# Design review of a minibinder against a bacterial DUF501 protein

The binder covered a mixed surface on a bacterial DUF501 domain-containing protein: loops bearing prolines, glycines and basic side chains, a strand with a tryptophan and a leucine, and the faces of neighbouring helices.

Target sequence: MVSEYEMKILAEQLGRLPREVRAIERYCPLGHPQVIRVYPLIGEKPFPTLFWLTCPSLIQQISRLEYQGVIEIVERLVQVDVSFRARYHKDHRTYITERWAELSEDDRRWVEAKGLRLVFMERGIGGVRDWDTVKCLHMHYAHHQARENVIGRWLDDHYAIVECQAKS

The starting binder had 77 residues and three helices, with most of its contacts on helices 1 and 2.

Starting sequence: DERIYKLYYIASHLKEILEFYGIKKSEFSPEELFEKLLKEYDELKFGSSSSSAVDNLTEEDYEILFEIFKKRYLKDN

Structure prediction before any mutation:
Amino acid sequence: MVSEYEMKILAEQLGRLPREVRAIERYCPLGHPQVIRVYPLIGEKPFPTLFWLTCPSLIQQISRLEYQGVIEIVERLVQVDVSFRARYHKDHRTYITERWAELSEDDRRWVEAKGLRLVFMERGIGGVRDWDTVKCLHMHYAHHQARENVIGRWLDDHYAIVECQAKS
Amino acid sequence: DERIYKLYYIASHLKEILEFYGIKKSEFSPEELFEKLLKEYDELKFGSSSSSAVDNLTEEDYEILFEIFKKRYLKDN
């Protein structure tokens, strides 16, 4: 359960109070939230993002990589490297499984009754139906911080991404 | 520090919503699609309160965000 104090910190990080936060999955070395887990059904609508990146410094660093064209680089890896692609597809399956399991029994029944189950089961990280595509880096890095994600690990291996620092 | 990186973050979430719901781009002009996605982003992430991404963006930020969205959206076409 996320405390009222922690929710206030998240609101400061995001500029507004986020909905349906279930947990803070990762803190930086200074004790600030970096990644939250969110309930995947909000106001009778499926919510695609299981893990949010909330740390402003990490958001900035990942956005800079997107600006520099890194999405295209990792998408090419998915398309040409069989081992990388297999791990990437596993990441989508793991993410989908966990997102579905987050729903209560009542909410799963509601989702099925509304004909929305396939959306939950087929849309991967970043909302993609085509698991050979990459549309963002933020969701992959958030997943990496909370669990395991081949794109997030690749980013850490190739760039100097730094969690919040004690000296500042 | 730089507002443009926050706008890239928002753009990534707009694309996620577009992909997740399978919204058909041919049914909307770029402007209509952008406004629809931005409204969904605000409602889903933060609720339907008076605070929203649309209400919190300067006109300049809105235009920059739209250009980022178009470039990444058109790249996928």

Each design added one or two mutations to the working design, meaning the best one found up to that point. All structures and binding changes were computed, and none was confirmed by measurement.

## The surface around target T49

The first design carried E16→K in binder helix 1 and was predicted to diminish binding severely. The glutamate had rested against target P48, T49, G126 and M139 and hydrogen-bonded to T49. With lysine, the binder could not be placed reliably, leaving no new contacts to interpret. A long, positive side chain may have fitted poorly in this spot near target K135. The starting design was kept.

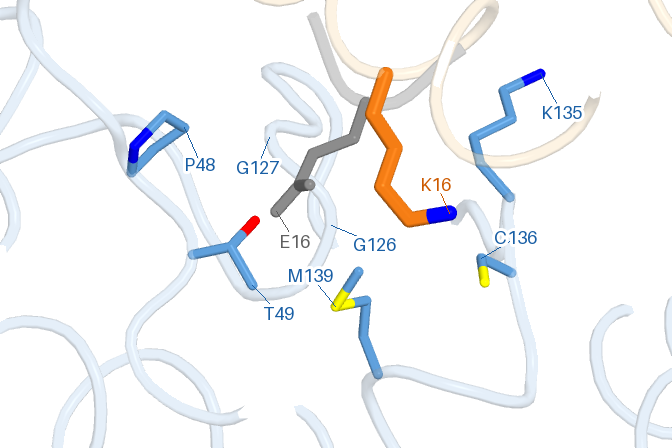
E16→K beside target P48, T49, G126 and M139, with the old side chain in gray, the new one in orange and target residues in blue. Dashes in these pictures mark polar contacts in a single prediction; the text goes by what most predictions agree on, which may be fewer bonds.

In binder helix 2, K45→Y was predicted to boost binding, and this became the working design. Tyrosine preserved the lysine's backbone hydrogen bond with target R19, its packing against F47 and W52, and its hydrogen bond to T49. Binder F20 also gained contact with target F47. A ring probably suited these aromatic neighbours better than a flexible, charged chain did, while still offering T49 a polar partner.

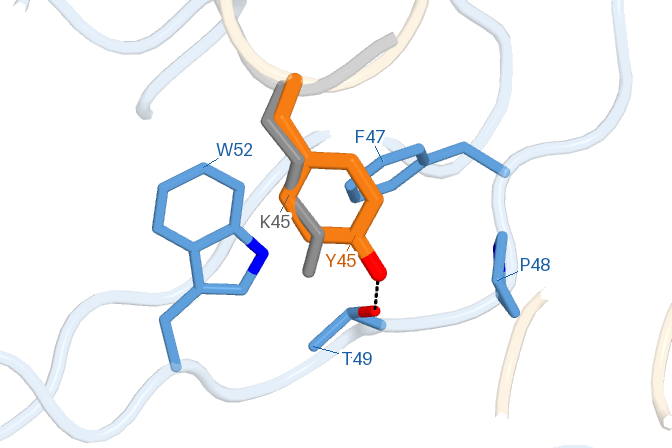
Binder K45→Y with target F47, P48, T49 and W52.

## Helix 2 along target K45

Pairing E40→L with D76→E left predicted binding about the same. Binder E40 had formed a salt bridge with target K45, which leucine only grazed. Near the binder's C-terminus, D76 had paired with target K135, whereas the longer glutamate found no lasting partner. Neither salt bridge appeared essential, perhaps because water competes well for such charges. Both mutations were dropped.

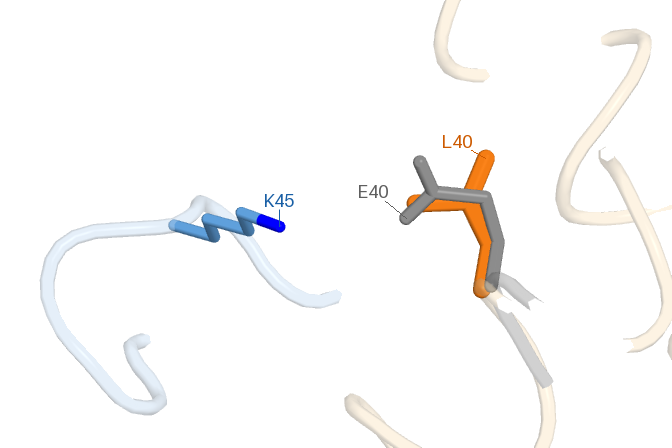
E40→L next to target K45.

L44→F and N56→V together were predicted to diminish binding and were not kept. Binder L44 had lain against target K45 and F47, and phenylalanine reached I42 as well. In the loop after helix 2, valine packed against target R16, which asparagine had only brushed. Binder E43 gained a salt bridge to target K45, but E19 lost its backbone hydrogen bond to target R123, and R72 traded its salt bridge with target E66 for a hydrogen bond to that residue's backbone. The added packing may have disturbed polar contacts elsewhere, though neither mutation could be blamed individually.

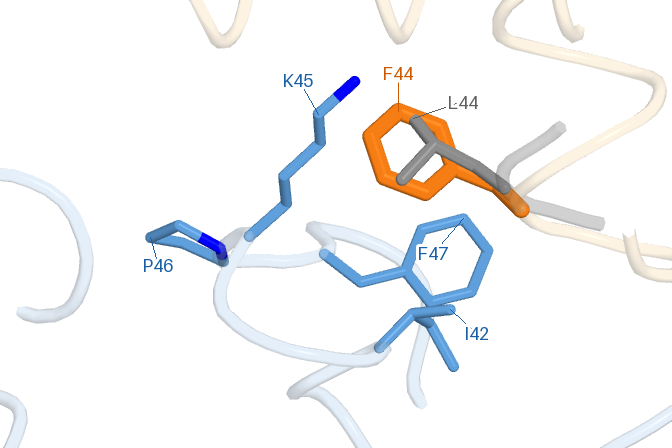
L44→F among target I42, K45, P46 and F47.

## Helix 1 from target Y67 to G126

A design with Y8→W and E16→S made little difference to predicted binding. Tryptophan retained the tyrosine's packing against target S63, E66 and Y67 and added a hydrogen bond to E66. Serine gave up the glutamate's contacts with target P48 and T49, but stayed against G126 and M139 and hydrogen-bonded to the G126 backbone. Binder S12 also gained contact with target C136. Position 16 therefore did not seem to require an acid, although a gain at one site could have masked a loss at the other. The working design stood.

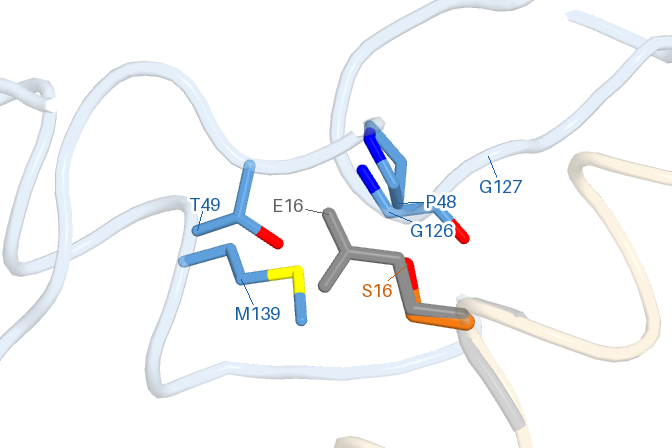
E16→S with target P48, T49, G126 and M139.

## Helix 2 and its flanking loops

Binding was predicted to diminish with Y45→M, so tyrosine stayed. Methionine maintained the backbone hydrogen bond with target R19 and the packing against F47 and W52, but lacked the hydrogen bond to T49. New contacts from binder E16, Y21 and E43 did not compensate. Hydrophobic bulk alone apparently could not replace a flat ring with a polar tip.

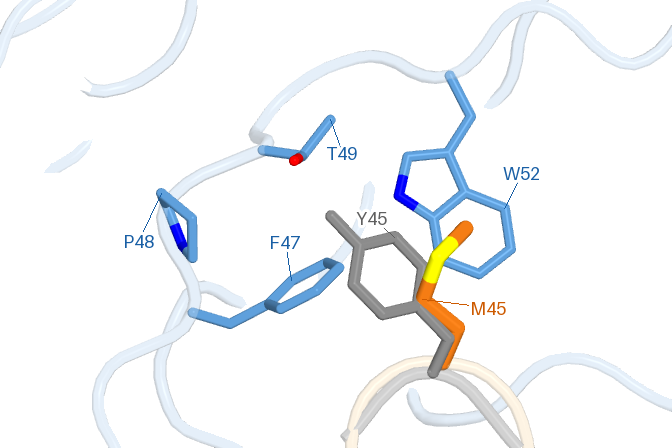
Y45→M against target F47, T49 and W52.

The combination of G22→L and E43→V was predicted to diminish binding. Just after binder helix 1, leucine packed against target R123 and R129, where glycine had scarcely reached R123. In helix 2, valine lost the hydrogen bond between the E43 backbone and target R19. Binder E19 also lost its backbone hydrogen bond to target R123. Glycine often enables tight turns and valine is a poor helix former, so either mutation might have shifted the backbone. Neither was retained.

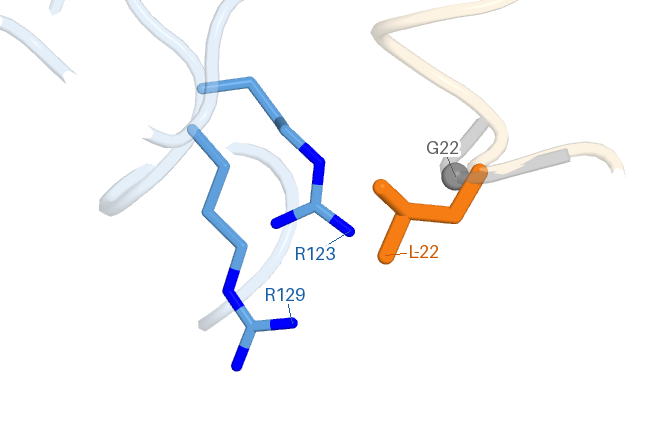
G22→L beside target R123 and R129.

N56→D, in the loop between binder helices 2 and 3, left predicted binding essentially unchanged and was set aside. Asparagine had made glancing contact with target R16. Aspartate, despite its complementary charge, formed no persistent contact, and binder S12 lost its hydrogen bond to target E66. Placing an acid near an arginine was not enough to produce a salt bridge.

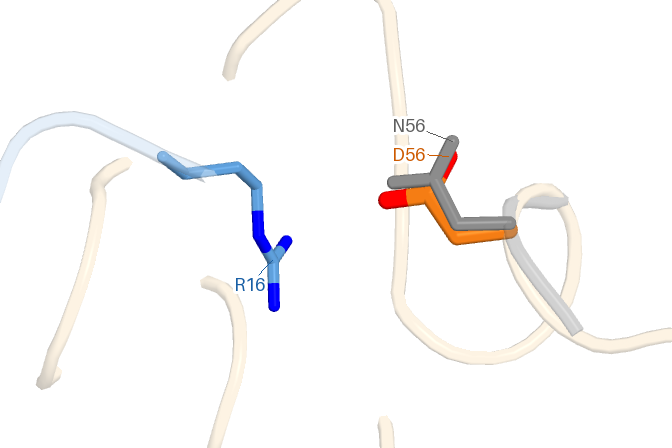
N56→D and target R16.

## The surface around target W52

With Y45→G, binding was predicted to diminish sharply. Glycine only skimmed target L17 and R19, losing the packing against F47 and W52, the hydrogen bond to T49 and even the backbone pairing with R19. Although a few contacts formed elsewhere, binder S12 lost its hydrogen bonds to target E66 and H138, and binder R72 lost its salt bridge to E66. Lysine, tyrosine and methionine had all supported the R19 pairing, suggesting that a substantial side chain here helped seat the binder. The working design kept Y45.

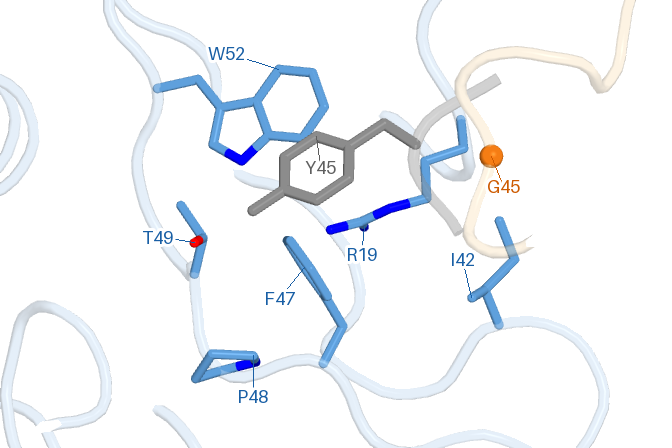
Y45→G with target R19, F47, T49 and W52.

Y9→A in binder helix 1 was predicted to diminish binding and was discarded. Tyrosine had packed against target I59 and H138 and hydrogen-bonded to the backbone of L53, while alanine kept only the H138 contact. The loss probably reflected alanine's short reach, though this mutation could not separate the ring's contribution from the hydroxyl's.

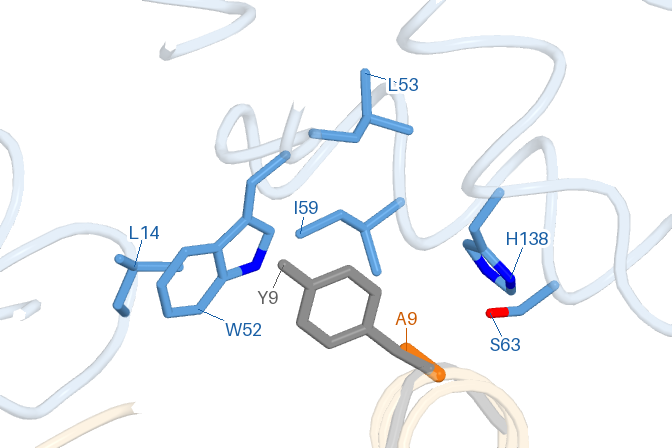
Y9→A among target W52, L53, I59 and H138.

## The basic sites at target K135 and R16

K15→Q together with V54→K was predicted to boost binding, and both entered the working design. In binder helix 1, K15 had lain against target K135, putting positive charges close together. Glutamine preserved that packing without the repulsion. Loop position 54 had no stable target contact as either valine or lysine, although nearby binder N56 now packed against target R16. Relief of charge repulsion was a plausible explanation, but neither mutation was tested alone.

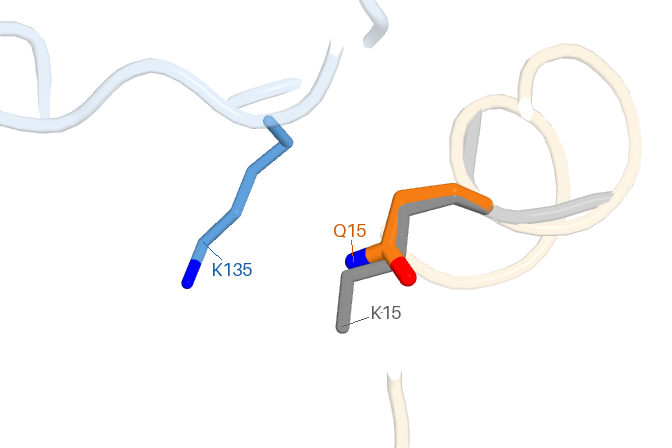
K15→Q next to target K135.

Predicted binding held about level with P30→L and S52→G, and neither was adopted. Position 30 in binder helix 2 did not engage the target with either residue. At loop position 52, serine had no regular partner and glycine only just reached target R16. Binder F20 gained a backbone hydrogen bond to target R123 while N56 lost its packing against target R16, changes that may have offset each other.

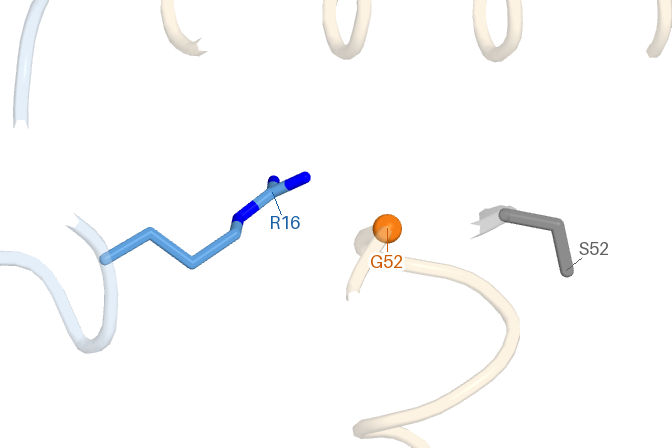
S52→G near target R16.

## Helix 1 against target Q60 to R64

Introducing Y5→D and S51→D produced no appreciable change in predicted binding. Like the tyrosine, binder D5 packed against target Q60, S63 and R64 and made a backbone hydrogen bond to S63. It also added a salt bridge with R64. Binder loop position 51 lacked a consistent target contact before and after. The pair was not carried forward.

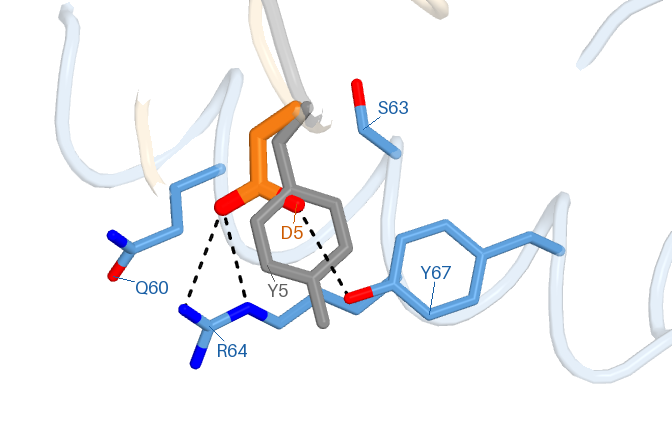
Y5→D, from the paired design, with target Q60, S63, R64 and Y67.

On its own, Y5→D also left predicted binding about where it was. Aspartate again kept the tyrosine's contacts and paired with target R64, this time also hydrogen-bonding to Q60. The new polar interactions may only have repaid the loss of the ring and the cost of stripping water from a charge. The comparison implied that S51→D had contributed little. Y5 remained in the working design.

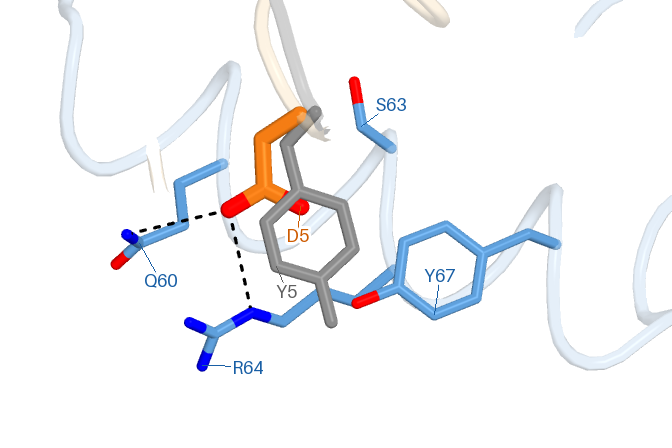
Y5→D alone, with target Q60, S63, R64 and Y67.

## The periphery of the interface

S52→G combined with E67→K was predicted to be roughly neutral for binding, and the working design was unchanged. Glycine again brushed target R16, where serine had made no lasting contact, and position 67 in binder helix 3 had no target partner with either charge. As in the earlier G52 design, binder F20 gained its backbone hydrogen bond to target R123 and N56 lost its packing against target R16. The salt bridge from binder K75 to target E72 also disappeared, without an evident net cost.

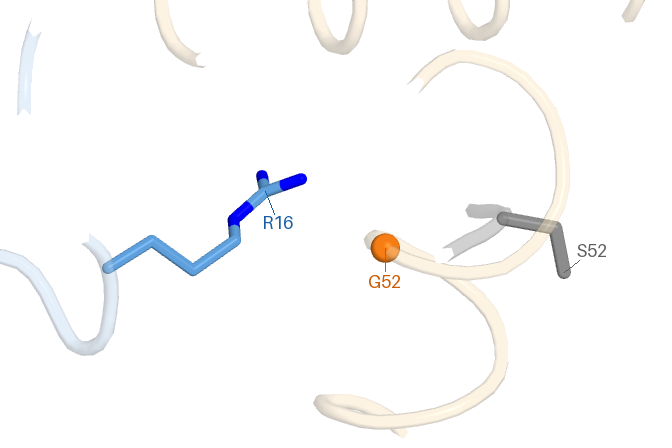
S52→G and target R16.

E31→K and E35→D, both in binder helix 2, had little effect on predicted binding and were not kept. Neither position held a contact with the target before or after, which probably explained why reversing one charge and shortening another side chain went largely unfelt.

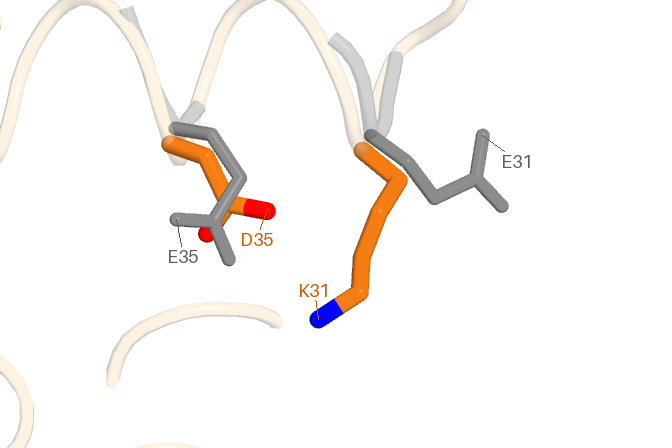
E31→K and E35→D, with no target residue close enough to be drawn.

## The whole interface

The best design overall carried K15→Q, K45→Y and V54→K, which together were predicted to boost binding greatly over the start. Its interface was modelled with confidence.

Final sequence: DERIYKLYYIASHLQEILEFYGIKKSEFSPEELFEKLLKEYDELYFGSSSSSAKDNLTEEDYEILFEIFKKRYLKDN

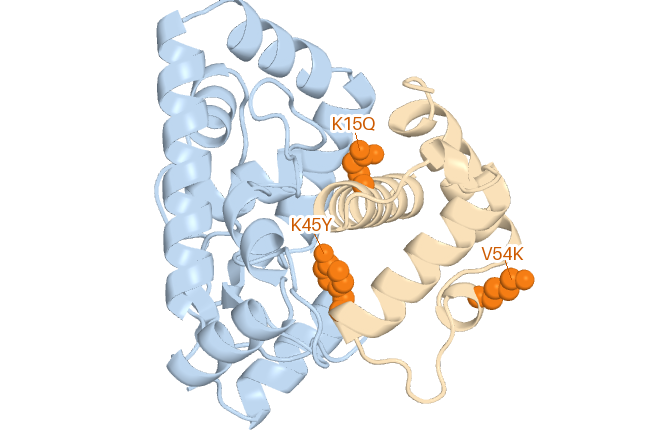
The final complex, with the target in pale blue, the binder in pale orange and side chains that differ from the start as orange spheres.

The predictions favored tyrosines at binder positions 45 and 9, each combining ring packing with hydrogen bonding. Y45 lay against target F47 and W52 and bonded to T49, while Y9 met I59 and H138 and bonded to W52 and the L53 backbone. Binder F20 covered target P46, F47, P48, V119, R123 and G127, and binder F46 covered target L14, R16, P18 and W52. Binder S12 hydrogen-bonded to target E66 and H138. These last three positions were never mutated, so their importance rested on modelled contacts alone.

Beside target K135, the predictions favored neutral glutamine at binder position 15, tested only alongside K54. Position 16 accepted glutamate, or serine in the company of W8. The computed outcomes argued against lysine at 16, alanine at 9, methionine or especially glycine at 45, and the pairs F44 with V56 and L22 with V43. Adding or removing peripheral salt bridges generally changed little. Overall, the predictions favored well-seated aromatic side chains, preserved backbone hydrogen bonds to target R19 and R123, and no positive charge at binder positions 15 and 16.